Shaping a minibinder for a FabA/FabZ dehydratase

The target is a beta-hydroxyacyl-(acyl-carrier-protein) dehydratase of the FabA/FabZ family, from Sphingobacteriaceae. Enzymes of this family carry out a dehydration step in bacterial fatty acid synthesis.

Target sequence: MLKNSLYKIGSFDHQDGIIQASLEINEHHEILKGHFPGQPVLPGACMLQIVKEILENELNQNLRLKIATNLKFLQLIDPQKDNILQLTLNYKLTEDNEISITAGLSSAQTVCFKFQGVFAVVKV

The site combines a stretch of beta strand, part of a helix and the neighboring loops. The binder is a 68-residue miniprotein.

Starting sequence: NNFPVKKVEVTIDPNPDDPDEIIITIKLTSKDGEVVIVDITDDKERAEAFGGEKEVVRQLIEEVIENN

Computed backbone of the complex, before any changes:
């Protein structure tokens, strides 16, 4: 769980399958220490987990990644230079108990990460 | 519970449409036969700054195993 450890949610808007949020990264987080001391960068795996956690919390569902079909790492994110990210996330619920999603993370209006994929809803 | 990994398959190829990009495919198969497929397009310079393409792969596999 990275929420309230690596990142905090700032502004947050959810309207009809579209989520827009600001994220404040903890530039002192220990995950960043293991990723290149002297030039800490946000790992791509963390960006994927952030998207998953936000969607899980907003839908109150447990999700399992089934497919990531277009996961793009476009720019390094250096939280020491700018620790605010903008998230845009679009999702659709399907009859097959799956969620189709596209998401992007931007730093200072530069897109750093794109994700397209499918989550399966984990039944309790 | 974590993804109970049985098999990991990884391919890494140059992007034929963009010489500055690499394409990475990761396929994880669980002990129960569940499959997770992750297709990545990564910028070569970004991957090198992050510790290389093998580090990108390692981190994503770890994330899927531990958080899926």
């Amino acid at each position: 769980m990275l929420k309230n450890s690596l990142y905090k949610i700032g502004s947050f808007d959810h309207q009809d399958g579209i989520i827009q949020a600001s994220l404040e990264i903890n530039e002192h987080h220990e995950i960043l220490k293991g990723h290149f001391p002297g030039q800490p960068v946000l790992p791509g795996a963390c960006m994927l987990q952030i998207v998953k956690e936000i969607l899980e919390n907003e839908l109150n569902q447990n999700l399992r990644l089934k497919i990531a079909t277009n996961l793009k790492f476009l720019q390094l994110i250096d939280p020491q230079k700018d620790n605010i990210l903008q998230l845009t996330l679009n999702y659709k619920l399907t009859e097959d108990n799956e969620i189709s999603i596209t998401a992007g993370l931007s730093s200072a209006q530069t897109v750093c990460f794109k994700f397209q994929g499918v989550f399966a809803v984990v039944k309790v | 519970n974590n993804f109970p990994v049985k098999k990991v398959e990884v391919t890494i190829d140059p992007n034929p449409d963009d010489p500055d990009e690499i394409i990475i495919t990761i396929k994880l198969t669980s002990k129960d036969g569940e499959v997770v497929i992750v297709d990545i397009t990564d910028d070569k310079e970004r991957a090198e700054a992050f510790g290389g393409e093998k580090e990108v792969v390692r981190q994503l596999i770890e994330e899927v195993i531990e958080n899926n």

All structures and outcomes here are computed predictions, not measurements. Each candidate makes substitutions in the working design, meaning the best binder so far, and these carry forward only if the candidate ranks higher.

1. With glutamate in place of Val38 and proline in place of Asp42, the target is predicted to be engaged worse than by the starting design. Both positions lie in the binder's third strand. Neither design can be placed reliably on the target, so contacts offer no explanation, though proline generally suits strands poorly.

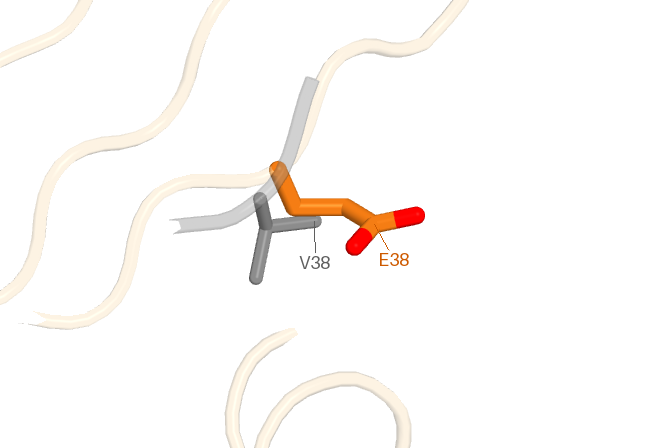
Glutamate (orange) in place of Val38 (gray), with the old binder laid onto the new pose and no target residue (blue in the close-ups) near enough to draw. In every panel, a dashed line is a polar contact in that particular model; only those that persist from model to model count as bonds in the text.

2. Against the starting design, isoleucine in place of Asp39, in the third strand, is predicted to give a better binder. A defined pose appears, in which Ile39 makes backbone hydrogen bonds with target Ala68 and Leu71 and rests against target Thr69. Beta-branched isoleucine favors strand geometry, which probably helps the two backbones pair. This becomes the working design.

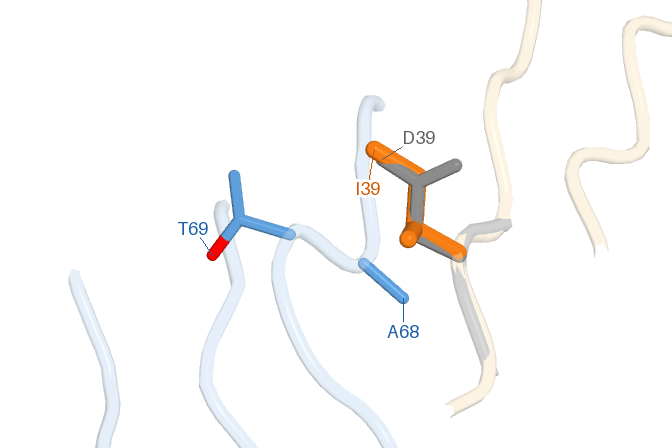
Isoleucine in place of Asp39, beside target Ala68 and Thr69.

3. Phenylalanine in place of Ile40, next along the strand, makes predicted binding neither tighter nor looser. Isoleucine touches target Leu71 and Phe73, while the ring keeps only Leu71. Elsewhere, binder Arg46 picks up target Leu74. The extra bulk brings no apparent advantage, and Ile40 stays.

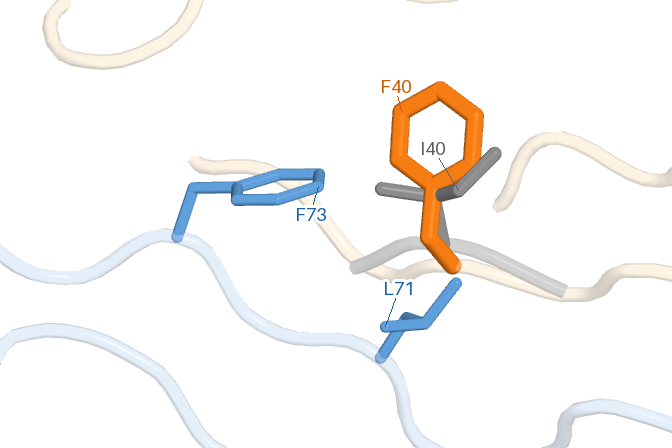
Phenylalanine in place of Ile40, with target Leu71 and Phe73.

4. With isoleucine in place of both Arg46 in the first helix and Leu60 in the second, the target is expected to be engaged better. Arg46 lies against target Phe73 and Leu76 and hydrogen-bonds to the former's backbone; Ile46 gives up that bond and meets target Phe73 and Leu74. Leu60 contacts target Ala45 and Leu71, which Ile60 only grazes. Binder Asp42 and Ala49 also reach target Phe73 and Leu76, respectively. A nonpolar residue at 46 may suit this greasy patch, but neither substitution is tested alone. Both carry forward.

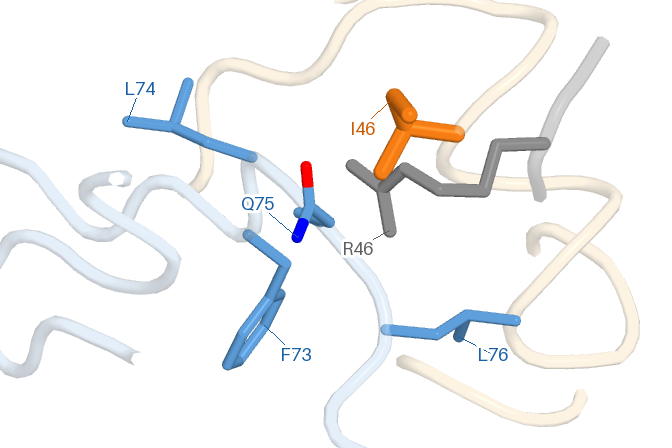
Isoleucine in place of Arg46, near target Phe73, Leu74, Gln75 and Leu76.

5. Against the working design, phenylalanine in place of Val56, in the second helix, is predicted to leave binding about unchanged. The ring settles against target Phe73, which valine hardly reaches, but other contacts come and go, perhaps offsetting this. Val56 stays.

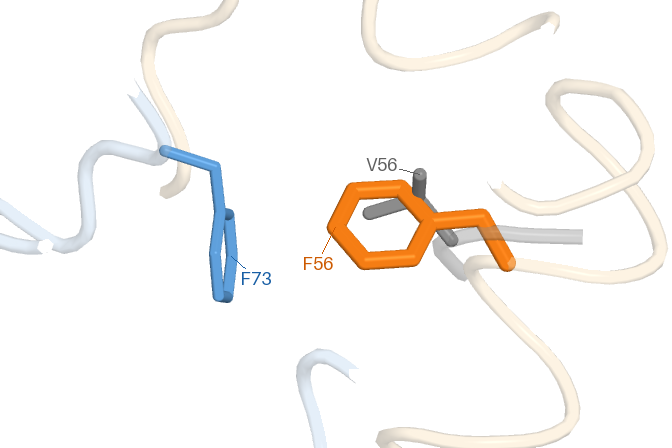
Phenylalanine in place of Val56, next to target Phe73.

6. Histidine in place of Asn67, at the end of the second helix, makes modelled binding neither tighter nor looser. Either side chain leans on target Gln49, and a backbone hydrogen bond with target Lys52 persists. The two seem to do the same job, and Asn67 remains.

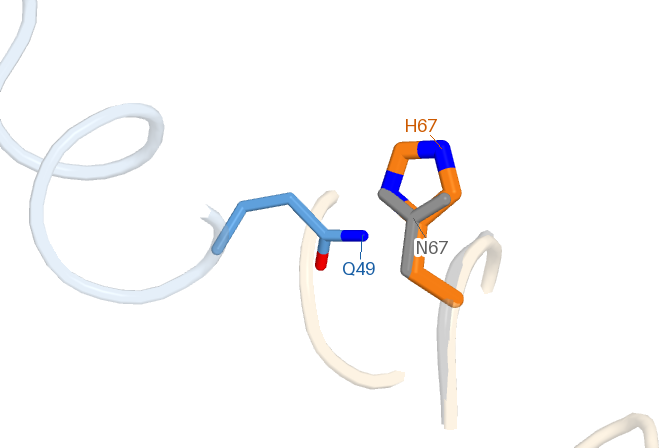
Histidine in place of Asn67, beside target Gln49.

7. With serine in place of Ile40 and tryptophan in place of Phe50, in the first helix, the target is predicted to be engaged worse. Ser40 makes backbone hydrogen bonds with target Leu71 and Phe73 but loses isoleucine's packing against them. Trp50 keeps target Met47, Phe73 and Leu76 and adds others, including His35 and Pro43. Lost nonpolar contact at 40 may outweigh these additions, though the two effects cannot be separated. Neither is kept.

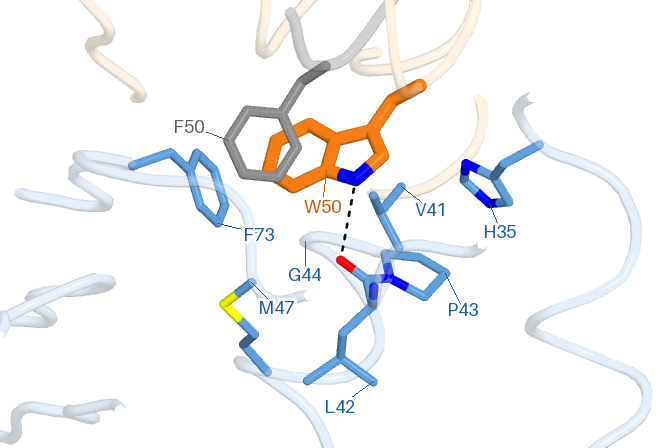
Tryptophan in place of Phe50, among target residues including His35, Leu42, Pro43, Met47 and Phe73.

8. Against the working design, valine in place of Phe50 and aspartate in place of Gly51 are predicted to give a far poorer binder. No reliable pose remains. Valine may be too short to span target Met47, Phe73 and Leu76 as the ring does, or the binder's loop may need its flexible glycine near target Phe36. Both are dropped.

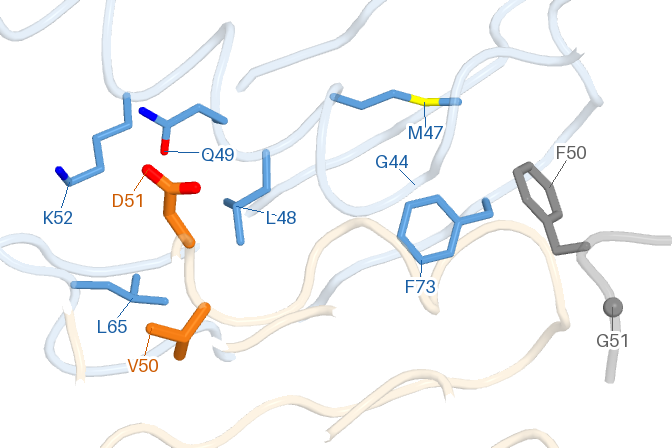
Valine in place of Phe50 and aspartate in place of Gly51, laid onto the earlier design's pose, with target residues including Gly44, Met47 and Phe73.

9. Phenylalanine in place of both Ile60 and Glu63, in the second helix, is expected to make a tighter binder. Phe60 presses on target Ala45, Leu48, Leu71 and Phe73, which isoleucine only brushes, and adds Gly44. Where Glu63 meets just target Gln49, Phe63 also covers Leu48, Lys52 and Leu65. Together the rings appear to fill a largely nonpolar space between the target's helix and strand. Both join the working design.

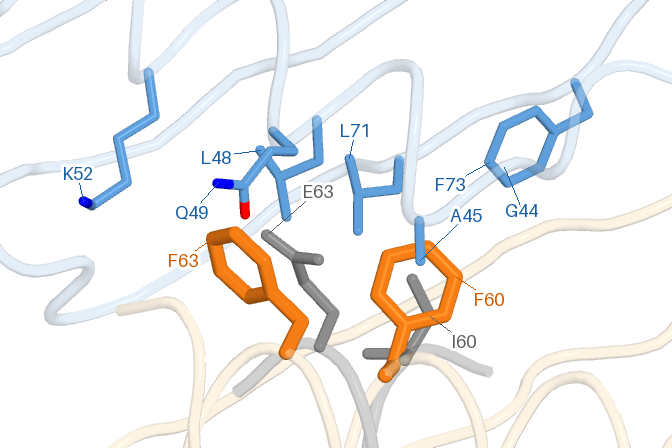
Phenylalanine in place of Ile60 and Glu63, with target Gly44, Ala45, Leu48, Gln49, Lys52, Leu71 and Phe73.

10. With valine in place of Phe60, the target is predicted to be engaged about as well as by the working design. Valine only skims target Leu48 and Phe73, while contacts return elsewhere, such as binder Phe50 with target Met47. The ring at 60 thus seems dispensable, hinting that Phe63 matters more in the previous pair. With no improvement, Phe60 stays.

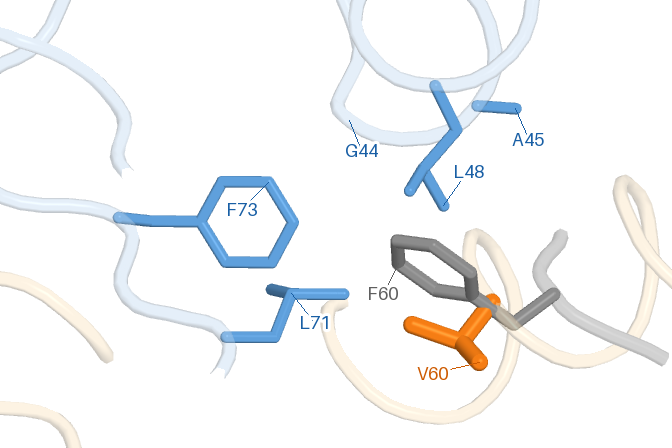
Valine in place of Phe60, facing target Gly44, Ala45, Leu48, Leu71 and Phe73.

11. Against the working design, asparagine in place of Asp42 and aspartate in place of the terminal Asn68 leave predicted binding much the same. Position 42 still touches target Phe73. Asp68 lets go of target Arg64 and Leu65 and sits loosely near Met1, Gln49 and Lys52, suggesting that the tail's hold contributes little. Neither is kept.

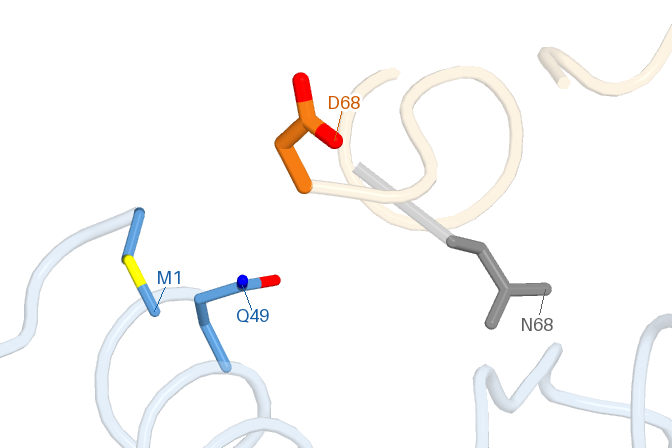
Aspartate in place of Asn68, with the old binder laid onto the new pose, near target Met1 and Gln49.

12. Methionine in place of Val38 is modelled to make a tighter binder. From the third strand, valine scarcely reaches target Leu65, Ala68 and Leu71, whereas methionine nestles against them all. Its longer, flexible, nonpolar side chain probably closes a gap beside the paired strands. Met38 carries forward.

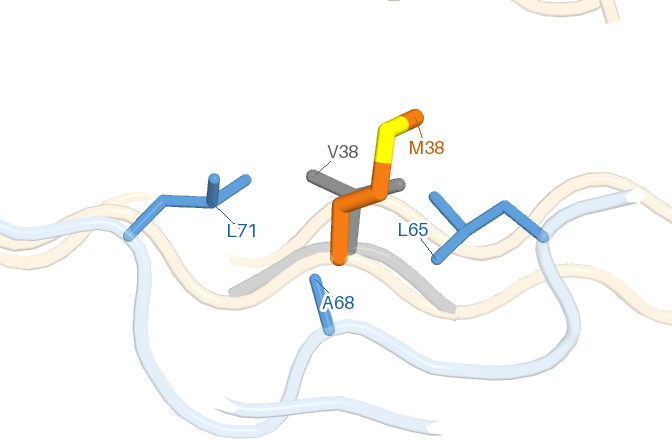
Methionine in place of Val38, with target Leu65, Ala68 and Leu71.

13. With threonine in place of Ile37, in the third strand, and glutamine in place of Asn68, the target is expected to be engaged about equally well. Thr37 preserves the backbone bonds to target Lys66 and Ala68 and the contact with Ile67. Gln68 holds target Arg64 and Leu65 as asparagine does. These look like equivalent exchanges, and the working design stands.

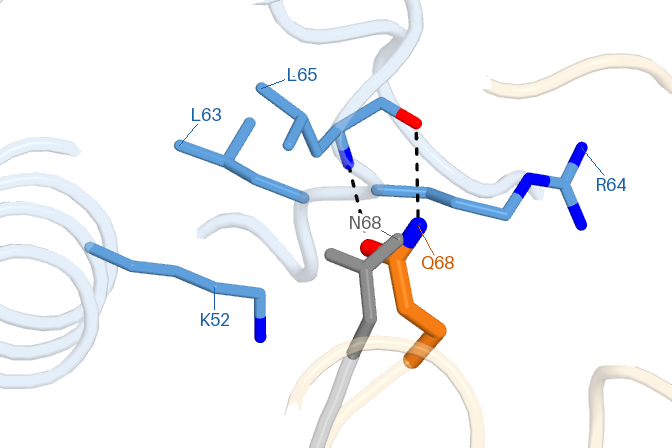
Glutamine in place of Asn68, near target Lys52, Leu63, Arg64 and Leu65.

14. Against the working design, tryptophan in place of Val35, in the third strand, and threonine in place of Phe60 are predicted to give a much poorer binder. The pose becomes uncertain. Val35 only brushes target Lys66, while Phe60 sits among nonpolar residues such as target Leu48 and Leu71. Since valine is tolerated at 60, lost size alone is an unlikely cause; threonine's hydroxyl or tryptophan's bulk could be responsible. Both are discarded.

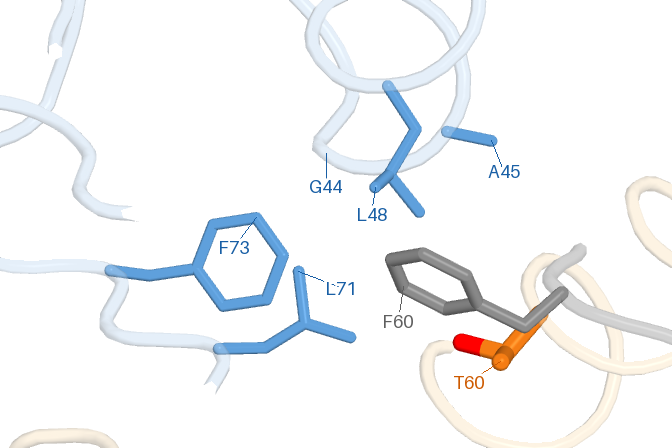
Threonine in place of Phe60, with target Gly44, Ala45, Leu48, Leu71 and Phe73.

15. Phenylalanine in place of Ile39 makes predicted binding far looser. The residue loses its backbone bonds to target Ala68 and Leu71 and meets target Phe73 instead of Thr69. Binder Val36 now pairs with target Lys66 and Ala68, and binder Glu34 loses its salt bridge to target Arg64. The strand seems to slip out of register, so being hydrophobic is apparently not enough here. Ile39 stays.

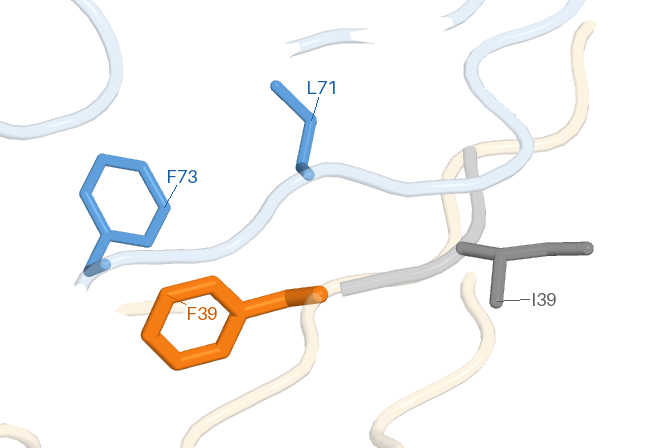
Phenylalanine in place of Ile39, with the old binder laid onto the new pose, beside target Leu71 and Phe73.

16. With methionine in place of Asp42, the target is predicted to be engaged better. Both residues touch target Phe73, and binder Phe50 gains target Gly44 while some other contacts lapse. Methionine plausibly makes a better partner for the target's aromatic ring. Removing the charge may not suffice, since the candidate carrying Asn42 shows no gain. Met42 enters the working design.

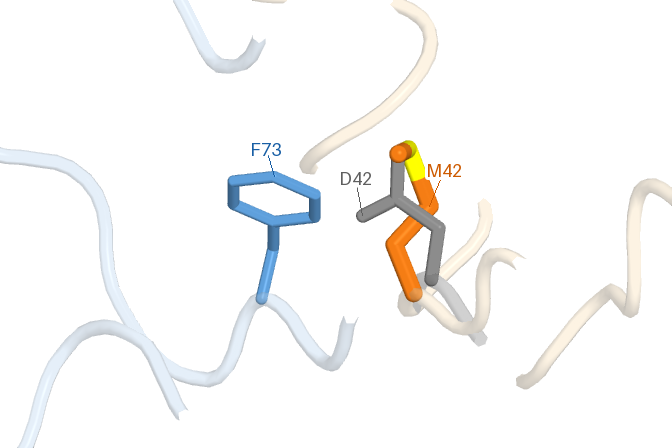
Methionine in place of Asp42, next to target Phe73.

17. Against the working design, arginine in place of Ile37 and tyrosine in place of Phe50 are expected to leave binding essentially unchanged. Arg37 loses contact with target Ile67 but keeps its backbone bonds. Tyr50 covers target Val41, Pro43, Gly44, Phe73 and Leu76 just as phenylalanine does, so its hydroxyl appears tolerated. Neither is adopted.

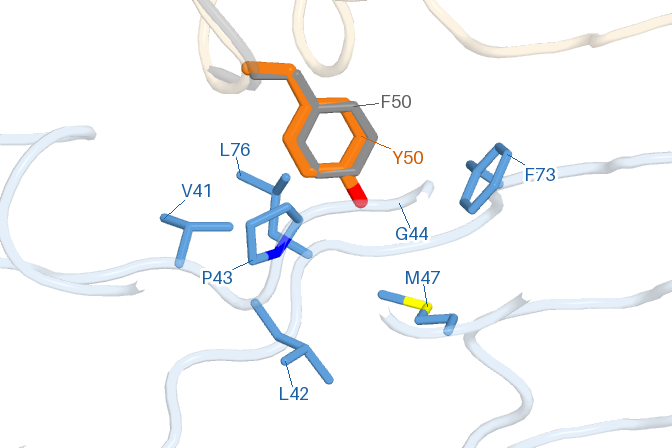
Tyrosine in place of Phe50, among target residues including Val41, Pro43, Gly44, Phe73 and Leu76.

18. Leucine in place of Ile37 makes computed binding neither tighter nor looser. The backbone bonds to target Lys66 and Ala68 survive, as does the contact with target Ile67. Like the threonine and arginine candidates, this suggests that position 37 works mainly through its backbone. Ile37 remains.

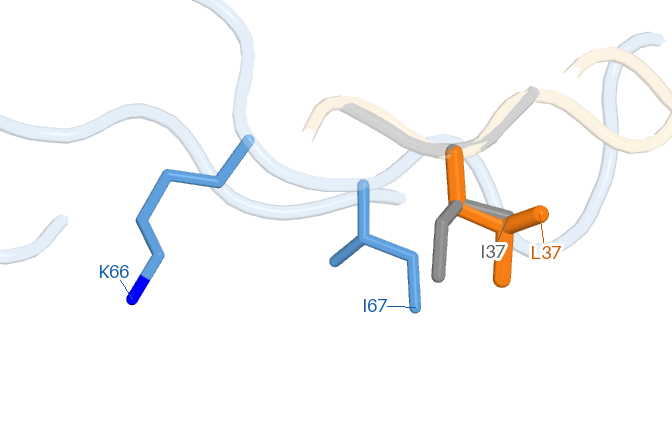
Leucine in place of Ile37, beside target Lys66 and Ile67.

19. With valine in place of Gly51 and tyrosine in place of Phe60, the target is predicted to be engaged far worse. The contacts do not explain this. Val51 touches target His35 where glycine grazes target Phe36, and Tyr60 keeps phenylalanine's partners while adding a hydrogen bond to the backbone of target Gly44. A strained loop or the cost of burying a hydroxyl could be at fault. Neither is kept.

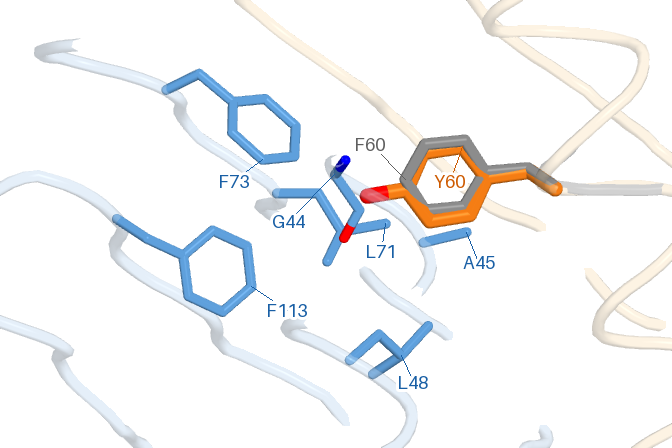
Tyrosine in place of Phe60, with target Gly44, Ala45, Leu48, Leu71, Phe73 and Phe113.

The best design overall is candidate 16, which differs from the start at Met38, Ile39, Met42, Ile46, Phe60 and Phe63. It ranks far above the start in predicted binding, and its interface is modelled with confidence.

Final sequence: NNFPVKKVEVTIDPNPDDPDEIIITIKLTSKDGEVVIMIITMDKEIAEAFGGEKEVVRQFIEFVIENN

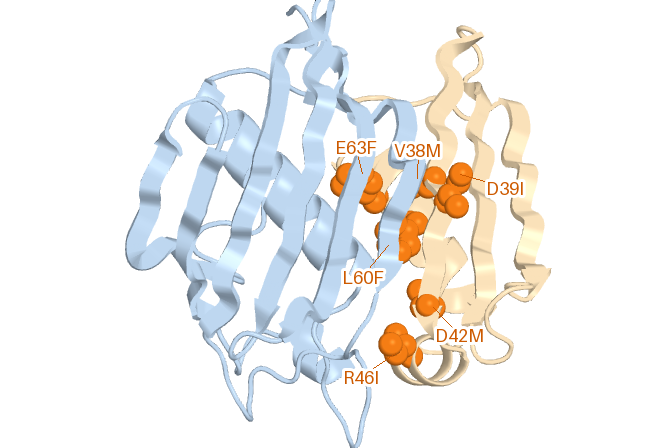
The final complex, with the target in pale blue, the binder in pale orange and side chains that differ from the start as orange spheres.

For this target, the predictions favor a binder strand that pairs with the target's own. The backbones of binder Ile37, Ile39 and Thr41 bond to target Lys66, Ala68, Leu71 and Phe73, with a salt bridge from binder Glu34 to target Arg64 alongside. Position 37 accepts varied side chains, while 39 does best with beta-branched isoleucine.

Around that pairing, they favor nonpolar cover: methionine at 38 to reach target Leu65, Ala68 and Leu71, a hydrophobic residue at 40, and methionine at 42 against target Phe73. The best design also sets Ile46 and an aromatic residue at 50 against target Phe73 and Leu76, and Phe63 across target Leu48 and Leu65, although these positions are tested only in pairs. At 60, either phenylalanine or valine serves.

The predictions argue against aspartate or phenylalanine at 39. Less certainly, because the evidence comes from paired substitutions, they also disfavor hydroxyl-bearing side chains at 40 or 60, a small residue at 50, replacing Gly51, tryptophan at 35, glutamate at 38 and proline at 42.